# Editing a minibinder against an ABM domain protein

The binder covers a stretch of helices and loops, along with neighboring strands, on an ABM domain-containing protein from Methanomicrobiales. This surface mixes hydrophobic side chains with charged ones. All structures and changes in binding described here are predictions, and none has been measured.

Target sequence: MPGIPDTPPRTRSPWPGRCSLEILVMPTIAPLAHIVTLTIRVRPAFIDRMRVIAHELLVSSRKEDGCIIYLTAESTETGGLFLITSVWRDQQAYETHRYSPYVRAFESQIAPEVLHGAASSKTWRNLG

Starting binder, 67 residues: DSSEEEKIRDFLRMLRRKAIKNRGTKKGEAFLEIFLKALSDPKYARFAYRQWEASGDDDDEPPFLGL

Computed backbone of the complex, before any changes:
């Protein structure tokens, strides 16, 4: 059996050379990645509720195939200020997320009386 | 009062128009849901208008919070 050089793609199964190089490559964000940041300030009475919402939203969002990163954070300087940073495989992946019923349901839980002013949402181009 | 109220009314008309233009799609459903909620809740209407205004000229997207 000429399993030697002919196993065209087959020499790759036990051969670590190529796999070793690929394993050493640091993970990179896709070139077309769609990056979103959102800041939301809530009134003090709703901070605990916002923490619950942010966690549940993070858990559900990370299950989406197109979600590369989903992070939620609180400001250490301003009470009630939350940051949500997310990275999506591409714009279509983000749109799938934004139009989903579960995301719209979470959005409805953040009624106007919960917010302390307007929320700020920004999108960003991946520069690598 | 009356200047912002007129702008909110124009915003509601825009939401209705976009919901019709995009009917049968998830984007159209989103515009419709926002439109109906804004019709029934003046506080929400003002909030949604201000969010849309702050986001600039992008009237092709529903005024989402960006979650």

At the start, the binder's second helix lies against target Tyr99 and Arg104, and its third against target Pro112 through Ala119. Its C-terminal tail runs past target Tyr99 and ends among Leu38, Leu57, Phe106 and Ile110. Each trial edits the best design so far and is compared with it. Edited positions always belong to the binder.

## Trial 1: alanine in place of Phe47, glutamine in place of Leu65

This pair is predicted to bind far worse and is dropped. Phe47, in the third helix, packs against target Pro112 and Leu115, while Leu65, in the tail, meets Glu107 and Ile110. The variant cannot be placed reliably on the target, plausibly because both edits remove hydrophobic surface.

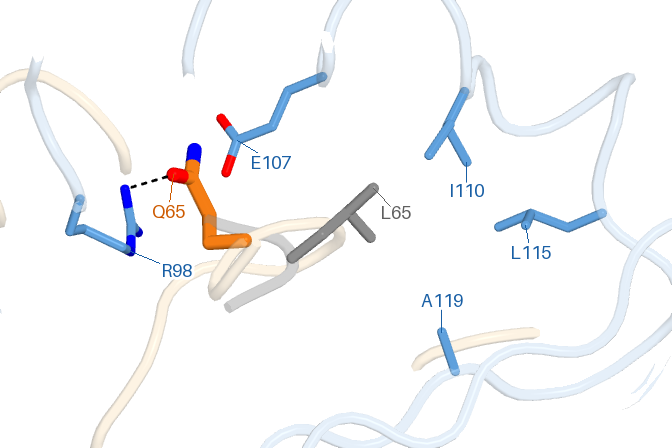
Glutamine (orange, new) in place of Leu65 (gray, old), near target Glu107 and Ile110 (blue). These views use one predicted model apiece and draw its polar contacts as dashes; a bond that most other predictions lack is treated as absent in the text.

## Trial 2: arginine in place of Glu33, histidine in place of Lys37, arginine in place of Phe64

The calculation strongly disfavors these edits, and they are discarded. Glu33, in the second helix, forms a salt bridge with target Arg104, and Lys37 grazes Ser108. Phe64, in the tail, rests on target Arg98, Tyr99 and Glu107. No dependable complex emerges, but both new arginines would face positive charges, which suggests repulsion.

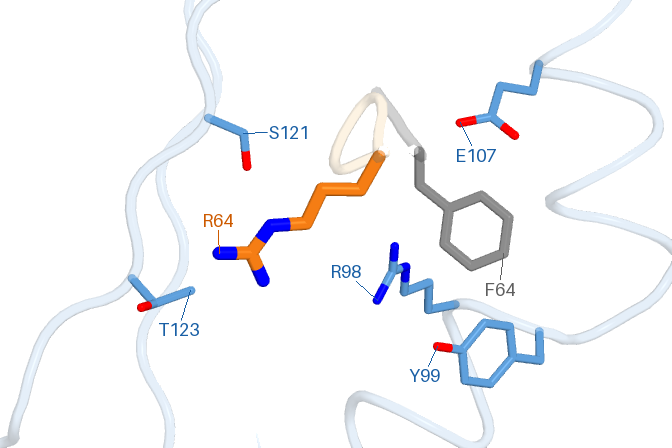
Arginine in place of Phe64, with target Arg98, Tyr99 and Glu107.

## Trial 3: leucine in place of Phe64, glutamine in place of Leu65

A large reduction in affinity is expected, so neither edit stays. The tail trades its aromatic contact with target Tyr99 for a smaller side chain and puts a polar amide beside Ile110. Placement is again uncertain. Glutamine is shared with trial 1, making it a suspect.

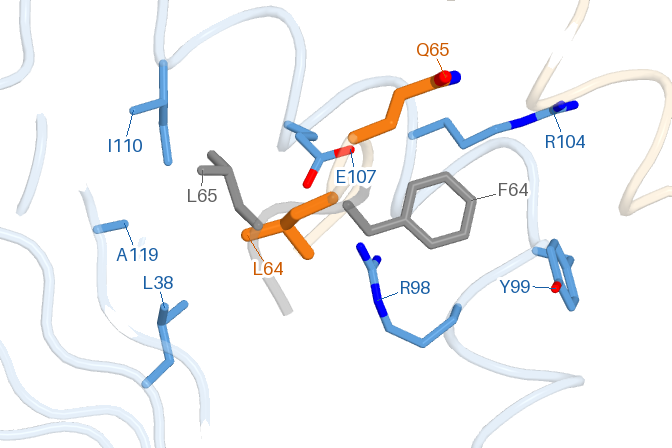
Leucine in place of Phe64 and glutamine in place of Leu65, overlaid on the earlier complex near target Tyr99 and Ile110.

## Trial 4: tyrosine in place of Glu33, isoleucine in place of Leu67

The variant is predicted to bind worse and is set aside. Terminal Leu67 nestles among target Leu38, Leu57, Phe106 and Ile110, with backbone hydrogen bonds to Tyr70 and His97. Isoleucine branches closer to the backbone and may fit poorly, while tyrosine gives up the salt bridge to target Arg104. The new contacts are unresolved.

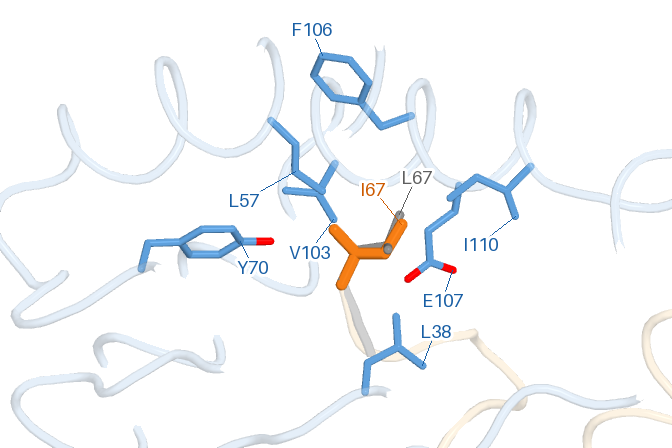
Isoleucine in place of Leu67, among target Leu38, Leu57, Phe106 and Ile110.

## Trial 5: valine in place of Lys27, histidine in place of Phe47, valine in place of Phe64

This combination is predicted to be highly damaging and goes no further. Lys27, in the second helix, and Phe64 both lean on target Tyr99, and valines may be too short to reach it. Histidine offers target Pro112 a more polar ring. Without a trustworthy complex, these explanations remain tentative.

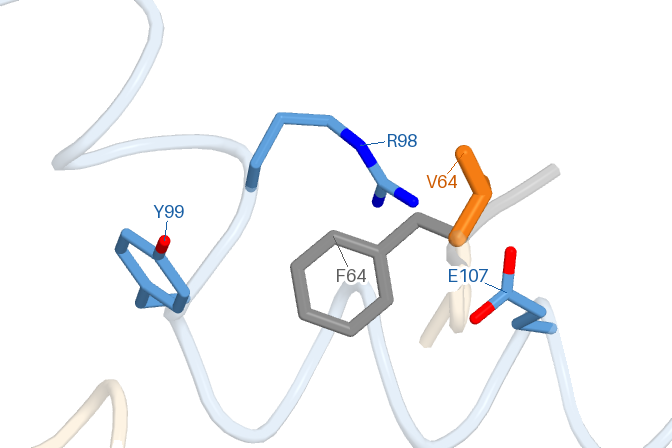
Valine in place of Phe64, overlaid on the earlier complex beside target Arg98, Tyr99 and Glu107.

## Trial 6: arginine in place of Lys43, asparagine in place of Ser55, methionine in place of Phe64

These edits are expected to enhance affinity, and all carry forward. In the third helix, Arg43 packs against target Pro112, which lysine only brushed. Asn55 hydrogen-bonds to the target backbone at Ala119 and Ser121, where serine made no lasting contact. Flexible Met64 keeps target Arg98 and Tyr99 and exchanges Glu107 for Arg104. Any of the three could contribute.

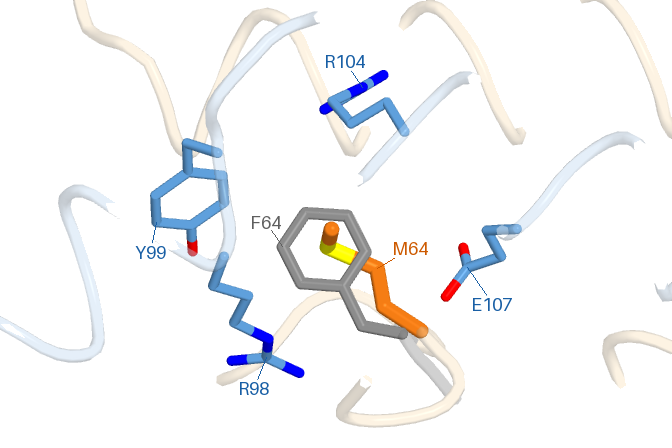
Methionine in place of Phe64, with target Arg98, Tyr99, Arg104 and Glu107.

## Trial 7: threonine in place of Gln51, aspartate in place of Asn55

Predicted binding is much worse, and the trial 6 design stays. Both original amides, in the third helix, hydrogen-bond to the target backbone at Ala119. Threonine is shorter, and aspartate's side chain cannot donate a hydrogen bond, which may explain why no convincing complex forms.

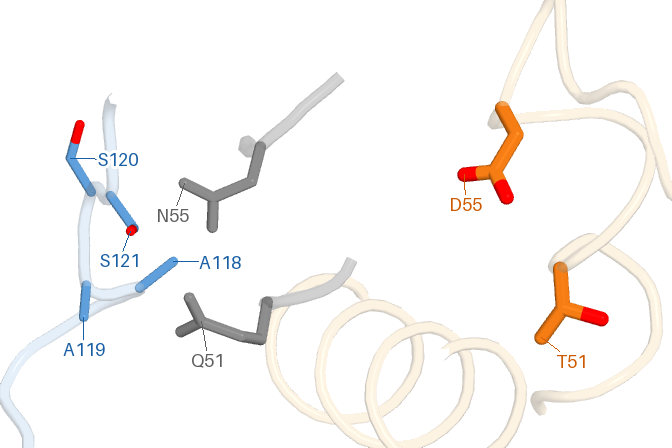
Threonine in place of Gln51 and aspartate in place of Asn55, overlaid on the earlier complex beside target Ala119 and Ser121.

## Trial 8: tyrosine in place of Phe35, methionine in place of Arg50

The calculation favors this pair, and both are kept. In the third helix, Arg50 hardly reaches target Ala118, whereas Met50 packs against His116, perhaps because an uncharged chain lies more comfortably on that ring. Position 35 makes no persistent target contact either way. Meanwhile, binder Phe47 exchanges target Pro112 and Leu115 for Val114, and Gln51 loses its hydrogen bond.

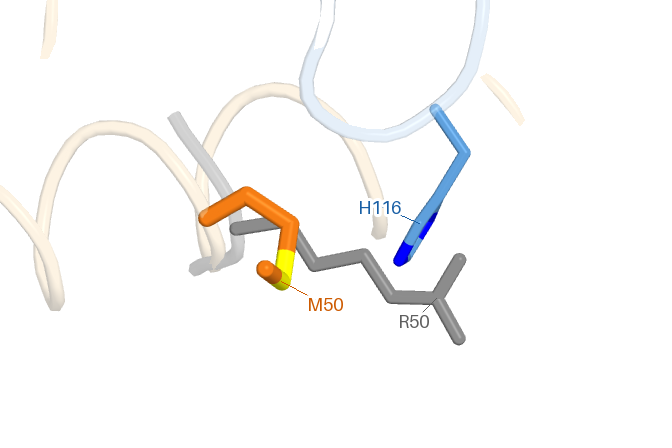
Methionine in place of Arg50, beside target His116.

## Trial 9: aspartate in place of Glu33, glutamate in place of Arg46

Together these are predicted to be advantageous, and they join the best design so far. The shorter Asp33 retains the salt bridge to target Arg104, though it loses the packing there. Position 46, in the third helix, has no stable target contact in either model. Binder Leu67 gains target Val103, but the contacts do not clearly explain the improvement.

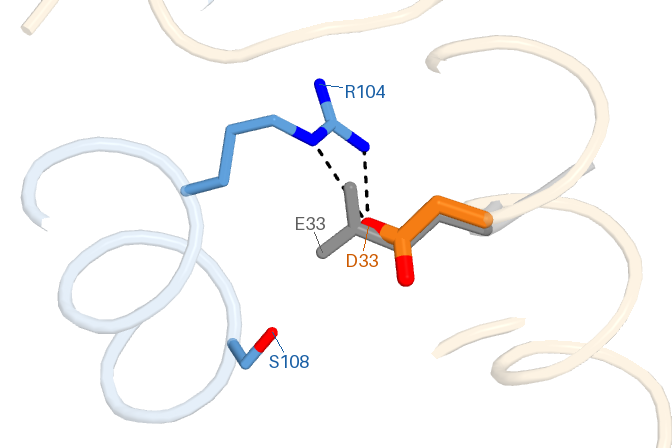
Aspartate in place of Glu33, with target Arg104 and Ser108.

## Trial 10: tyrosine in place of Ala30, tryptophan in place of Pro62

The edits are expected to reduce affinity and are not kept. Ala30, in the second helix, touches only target Tyr99, while tyrosine also hydrogen-bonds to Arg98 and Glu107. Trp62, in the tail, remains peripheral, like the proline. However, the binder shifts and Asp33 loses its salt bridge, so the added bulk may cost more than the new contacts return.

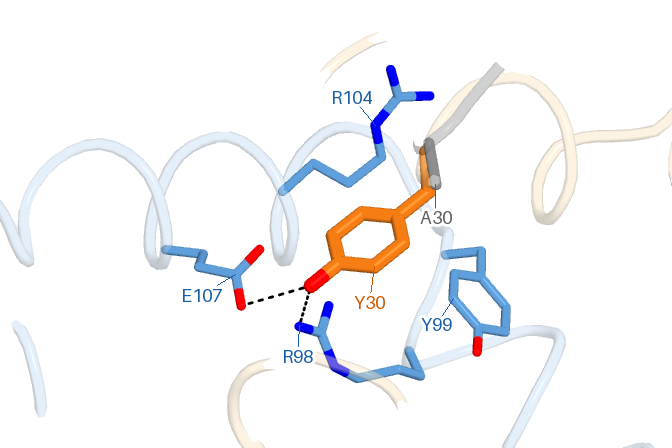
Tyrosine in place of Ala30, with target Arg98, Tyr99, Arg104 and Glu107.

## Trial 11: proline in place of Lys26, methionine in place of Leu65

This variant is predicted to bind far worse and is dropped. Pro26 still touches target Tyr99, but proline lacks a backbone NH and may distort the second helix. The binder moves, and Met65 reaches target Ala119 while losing Leu38 and the backbone hydrogen bond to Glu107.

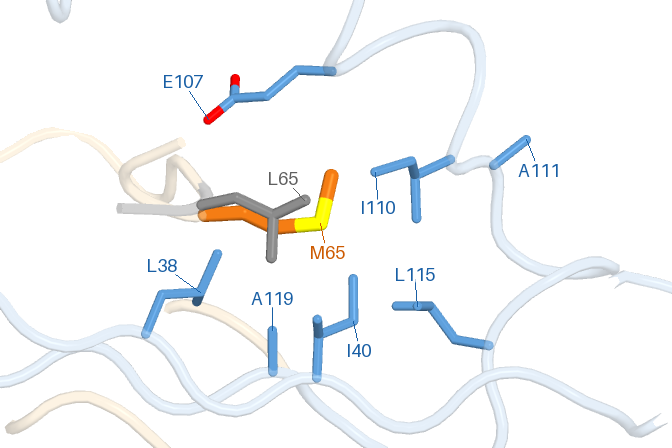
Methionine in place of Leu65, near target Leu38, Glu107, Ile110 and Ala119.

## Trial 12: proline in place of Lys26, aspartate in place of Lys37, methionine in place of Leu65

The calculation strongly disfavors this set too, and it is discarded. Lys37 hydrogen-bonds to target Ser108 but sits near the like-charged Arg104. Aspartate would remove that repulsion, yet adding it to the previous pair leaves no reliable complex, perhaps because it cannot reach the serine.

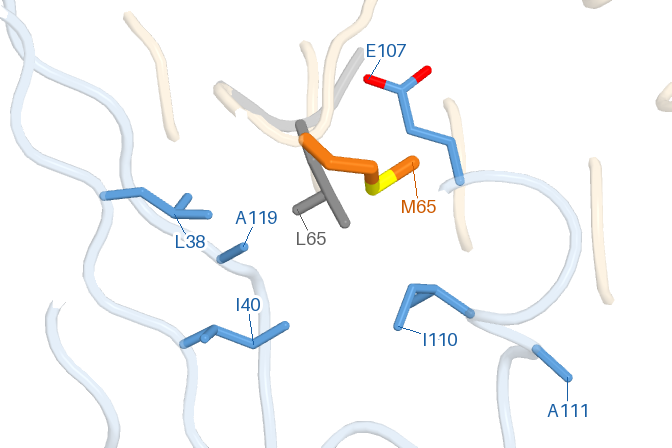
Methionine in place of Leu65, with target Leu38, Ile40, Glu107 and Ile110.

## Trial 13: proline in place of Lys26, proline in place of Asp59, methionine in place of Leu65

Affinity is expected to fall sharply, so the trial 9 design remains. Position 59, in the tail, stays clear of the target. Met65 preserves leucine's contacts here and adds target Ala119, but binder Lys37 loses Ser108 and Tyr44 loses Ala111. With the tail still seated, Pro26 looks the likelier problem.

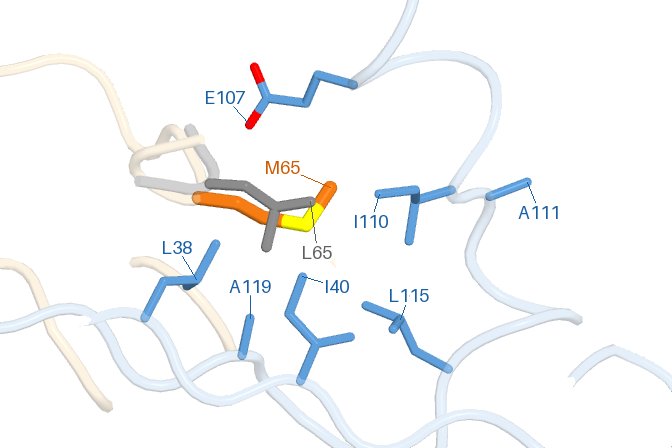
Methionine in place of Leu65, among target Leu38, Ile110, Leu115 and Ala119.

## Trial 14: alanine in place of Glu5, isoleucine in place of Leu12, methionine in place of Leu65

Worse binding is predicted, and the edits are set aside. Positions 5 and 12, in the first helix, lie off the interface. Met65 keeps leucine's contacts and adds target Ala111, while binder Tyr44 loses Pro112 and Leu67 loses Val103. The first-helix edits may disturb the fold, though the contacts cannot establish that.

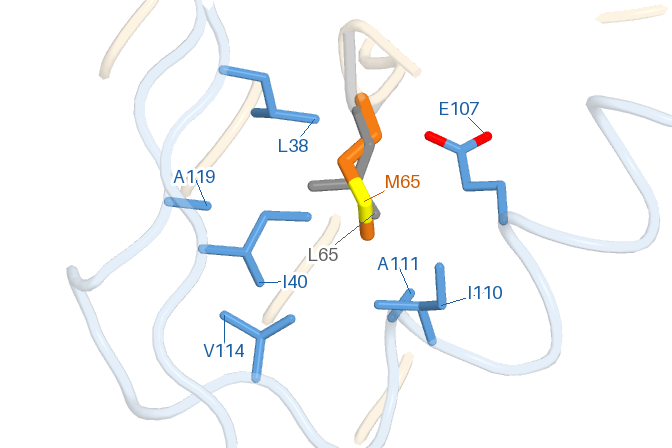
Methionine in place of Leu65, near target Leu38, Ile110, Ala111 and Val114.

## Trial 15: threonine in place of Lys27, glutamine in place of Ile34

The pair is predicted to be very damaging and is dropped. Both original residues sit in the second helix, only skimming target Tyr99 and Arg104, respectively. Such light contacts do not explain why the variant has no dependable placement, although Ile34 may support the binder's own packing.

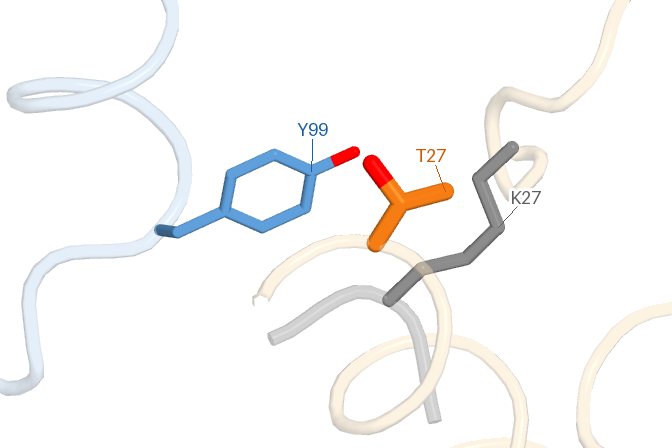
Threonine in place of Lys27, beside target Tyr99.

## Trial 16: lysine in place of Ser40, asparagine in place of Asp41, methionine in place of Leu65

This variant is predicted to bind better and becomes the best design so far. Position 40, ending the second helix, stays off the target, and position 41, in the following loop, still only grazes target Pro112. Met65 retains leucine's contacts and adds target Ala111, while binder Phe47 gains Val114 and Ala119. Methionine makes the same contacts in trial 14, so the outcome seems to depend on the accompanying edits.

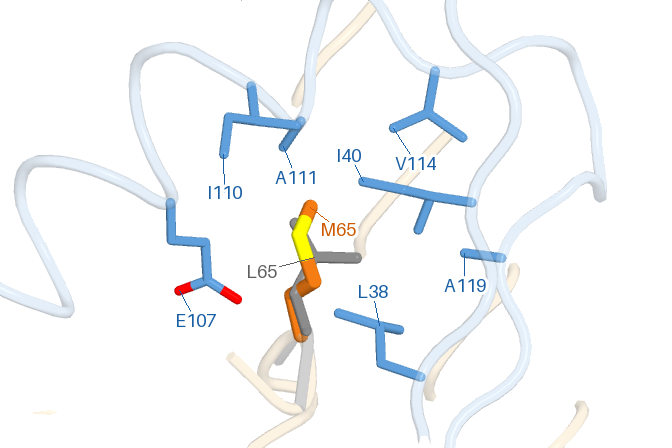
Methionine in place of Leu65, with target Leu38, Glu107, Ile110 and Ala111.

## Trial 17: proline in place of Lys26, serine in place of Tyr44

A large loss of affinity is expected, and neither edit is kept. Tyr44, in the third helix, covers target Ala111 and Pro112, and the small serine holds neither. Pro26 still meets target Tyr99, but Asp33 loses its salt bridge. Either edit could be responsible.

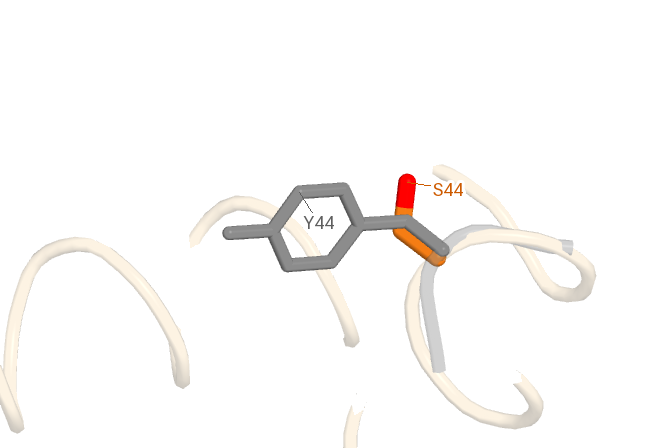
Serine in place of Tyr44, with the earlier binder overlaid on the new complex.

## Trial 18: serine in place of Ala38, serine in place of Tyr44

The calculation heavily disfavors the two serines, and they are discarded. Position 38, in the second helix, stays off the target, while Ser44 scarcely reaches target Pro112. Binder Glu46 also loses a hydrogen bond it has by now formed with target His116. This result without Pro26 points toward the missing tyrosine ring.

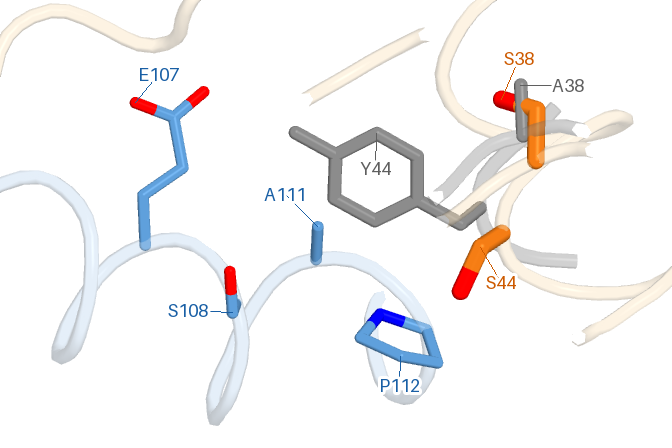
Serines in place of Ala38 and Tyr44, near target Ala111 and Pro112.

## Trial 19: methionine in place of Asp1, serine in place of Ala38, serine in place of Tyr44

Again the variant is predicted to bind far worse and is dropped. Position 1, at the N-terminus, has no lasting target contact as either residue. Ser44 still leaves target Ala111 and Pro112 largely uncovered, and the binder's links to Arg104 and Ser108 disappear.

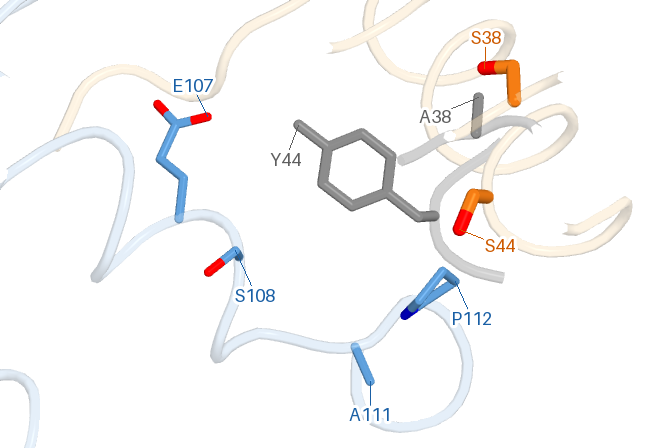
Serines in place of Ala38 and Tyr44, with target Glu107, Ser108, Ala111 and Pro112.

## The final design

The best design overall comes from trial 16 and carries the edits of trials 6, 8, 9 and 16. It is predicted to bind far better than the starting binder, with a confidently modelled interface.

Final sequence: DSSEEEKIRDFLRMLRRKAIKNRGTKKGEAFLDIYLKALKNPRYAEFAYMQWEANGDDDDEPPMMGL

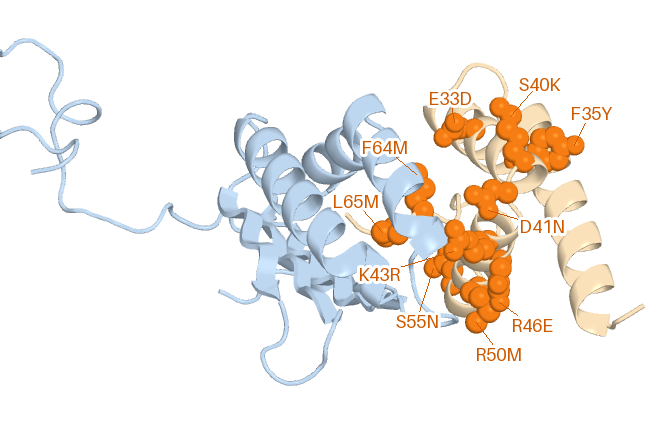
The final complex, with the target pale blue, the binder pale orange and side chains that differ from the start as orange spheres.

## What this target wants from a binder

The predictions favor a hydrophobic tail. Binder Leu67 fills the pocket formed by target Leu38, Leu57, Val103, Phe106 and Ile110. Methionine or leucine at binder position 65 covers target Leu38 and Ile110, and Met64 rests on target Arg98 and Tyr99.

In the third helix, they favor aromatic rings at binder positions 44 and 47, spread over target Ala111, Pro112, Val114 and Ala119. Binder Arg43 pairs with target Glu113, while Glu46 and Met50 meet target His116. In the second helix, they favor an acid at binder position 33 facing target Arg104, Lys37 reaching target Ser108, and Lys26 and a small Ala30 against target Tyr99.

Disfavored designs include those with proline at binder position 26, serine at 44, glutamine at 65, a small or polar residue at 47, or no acid at 33. Replacing the amides at 51 and 55 together is also disfavored, although neither holds a steady contact in the final model. Every trial combines edits, so these single-position preferences remain inferences.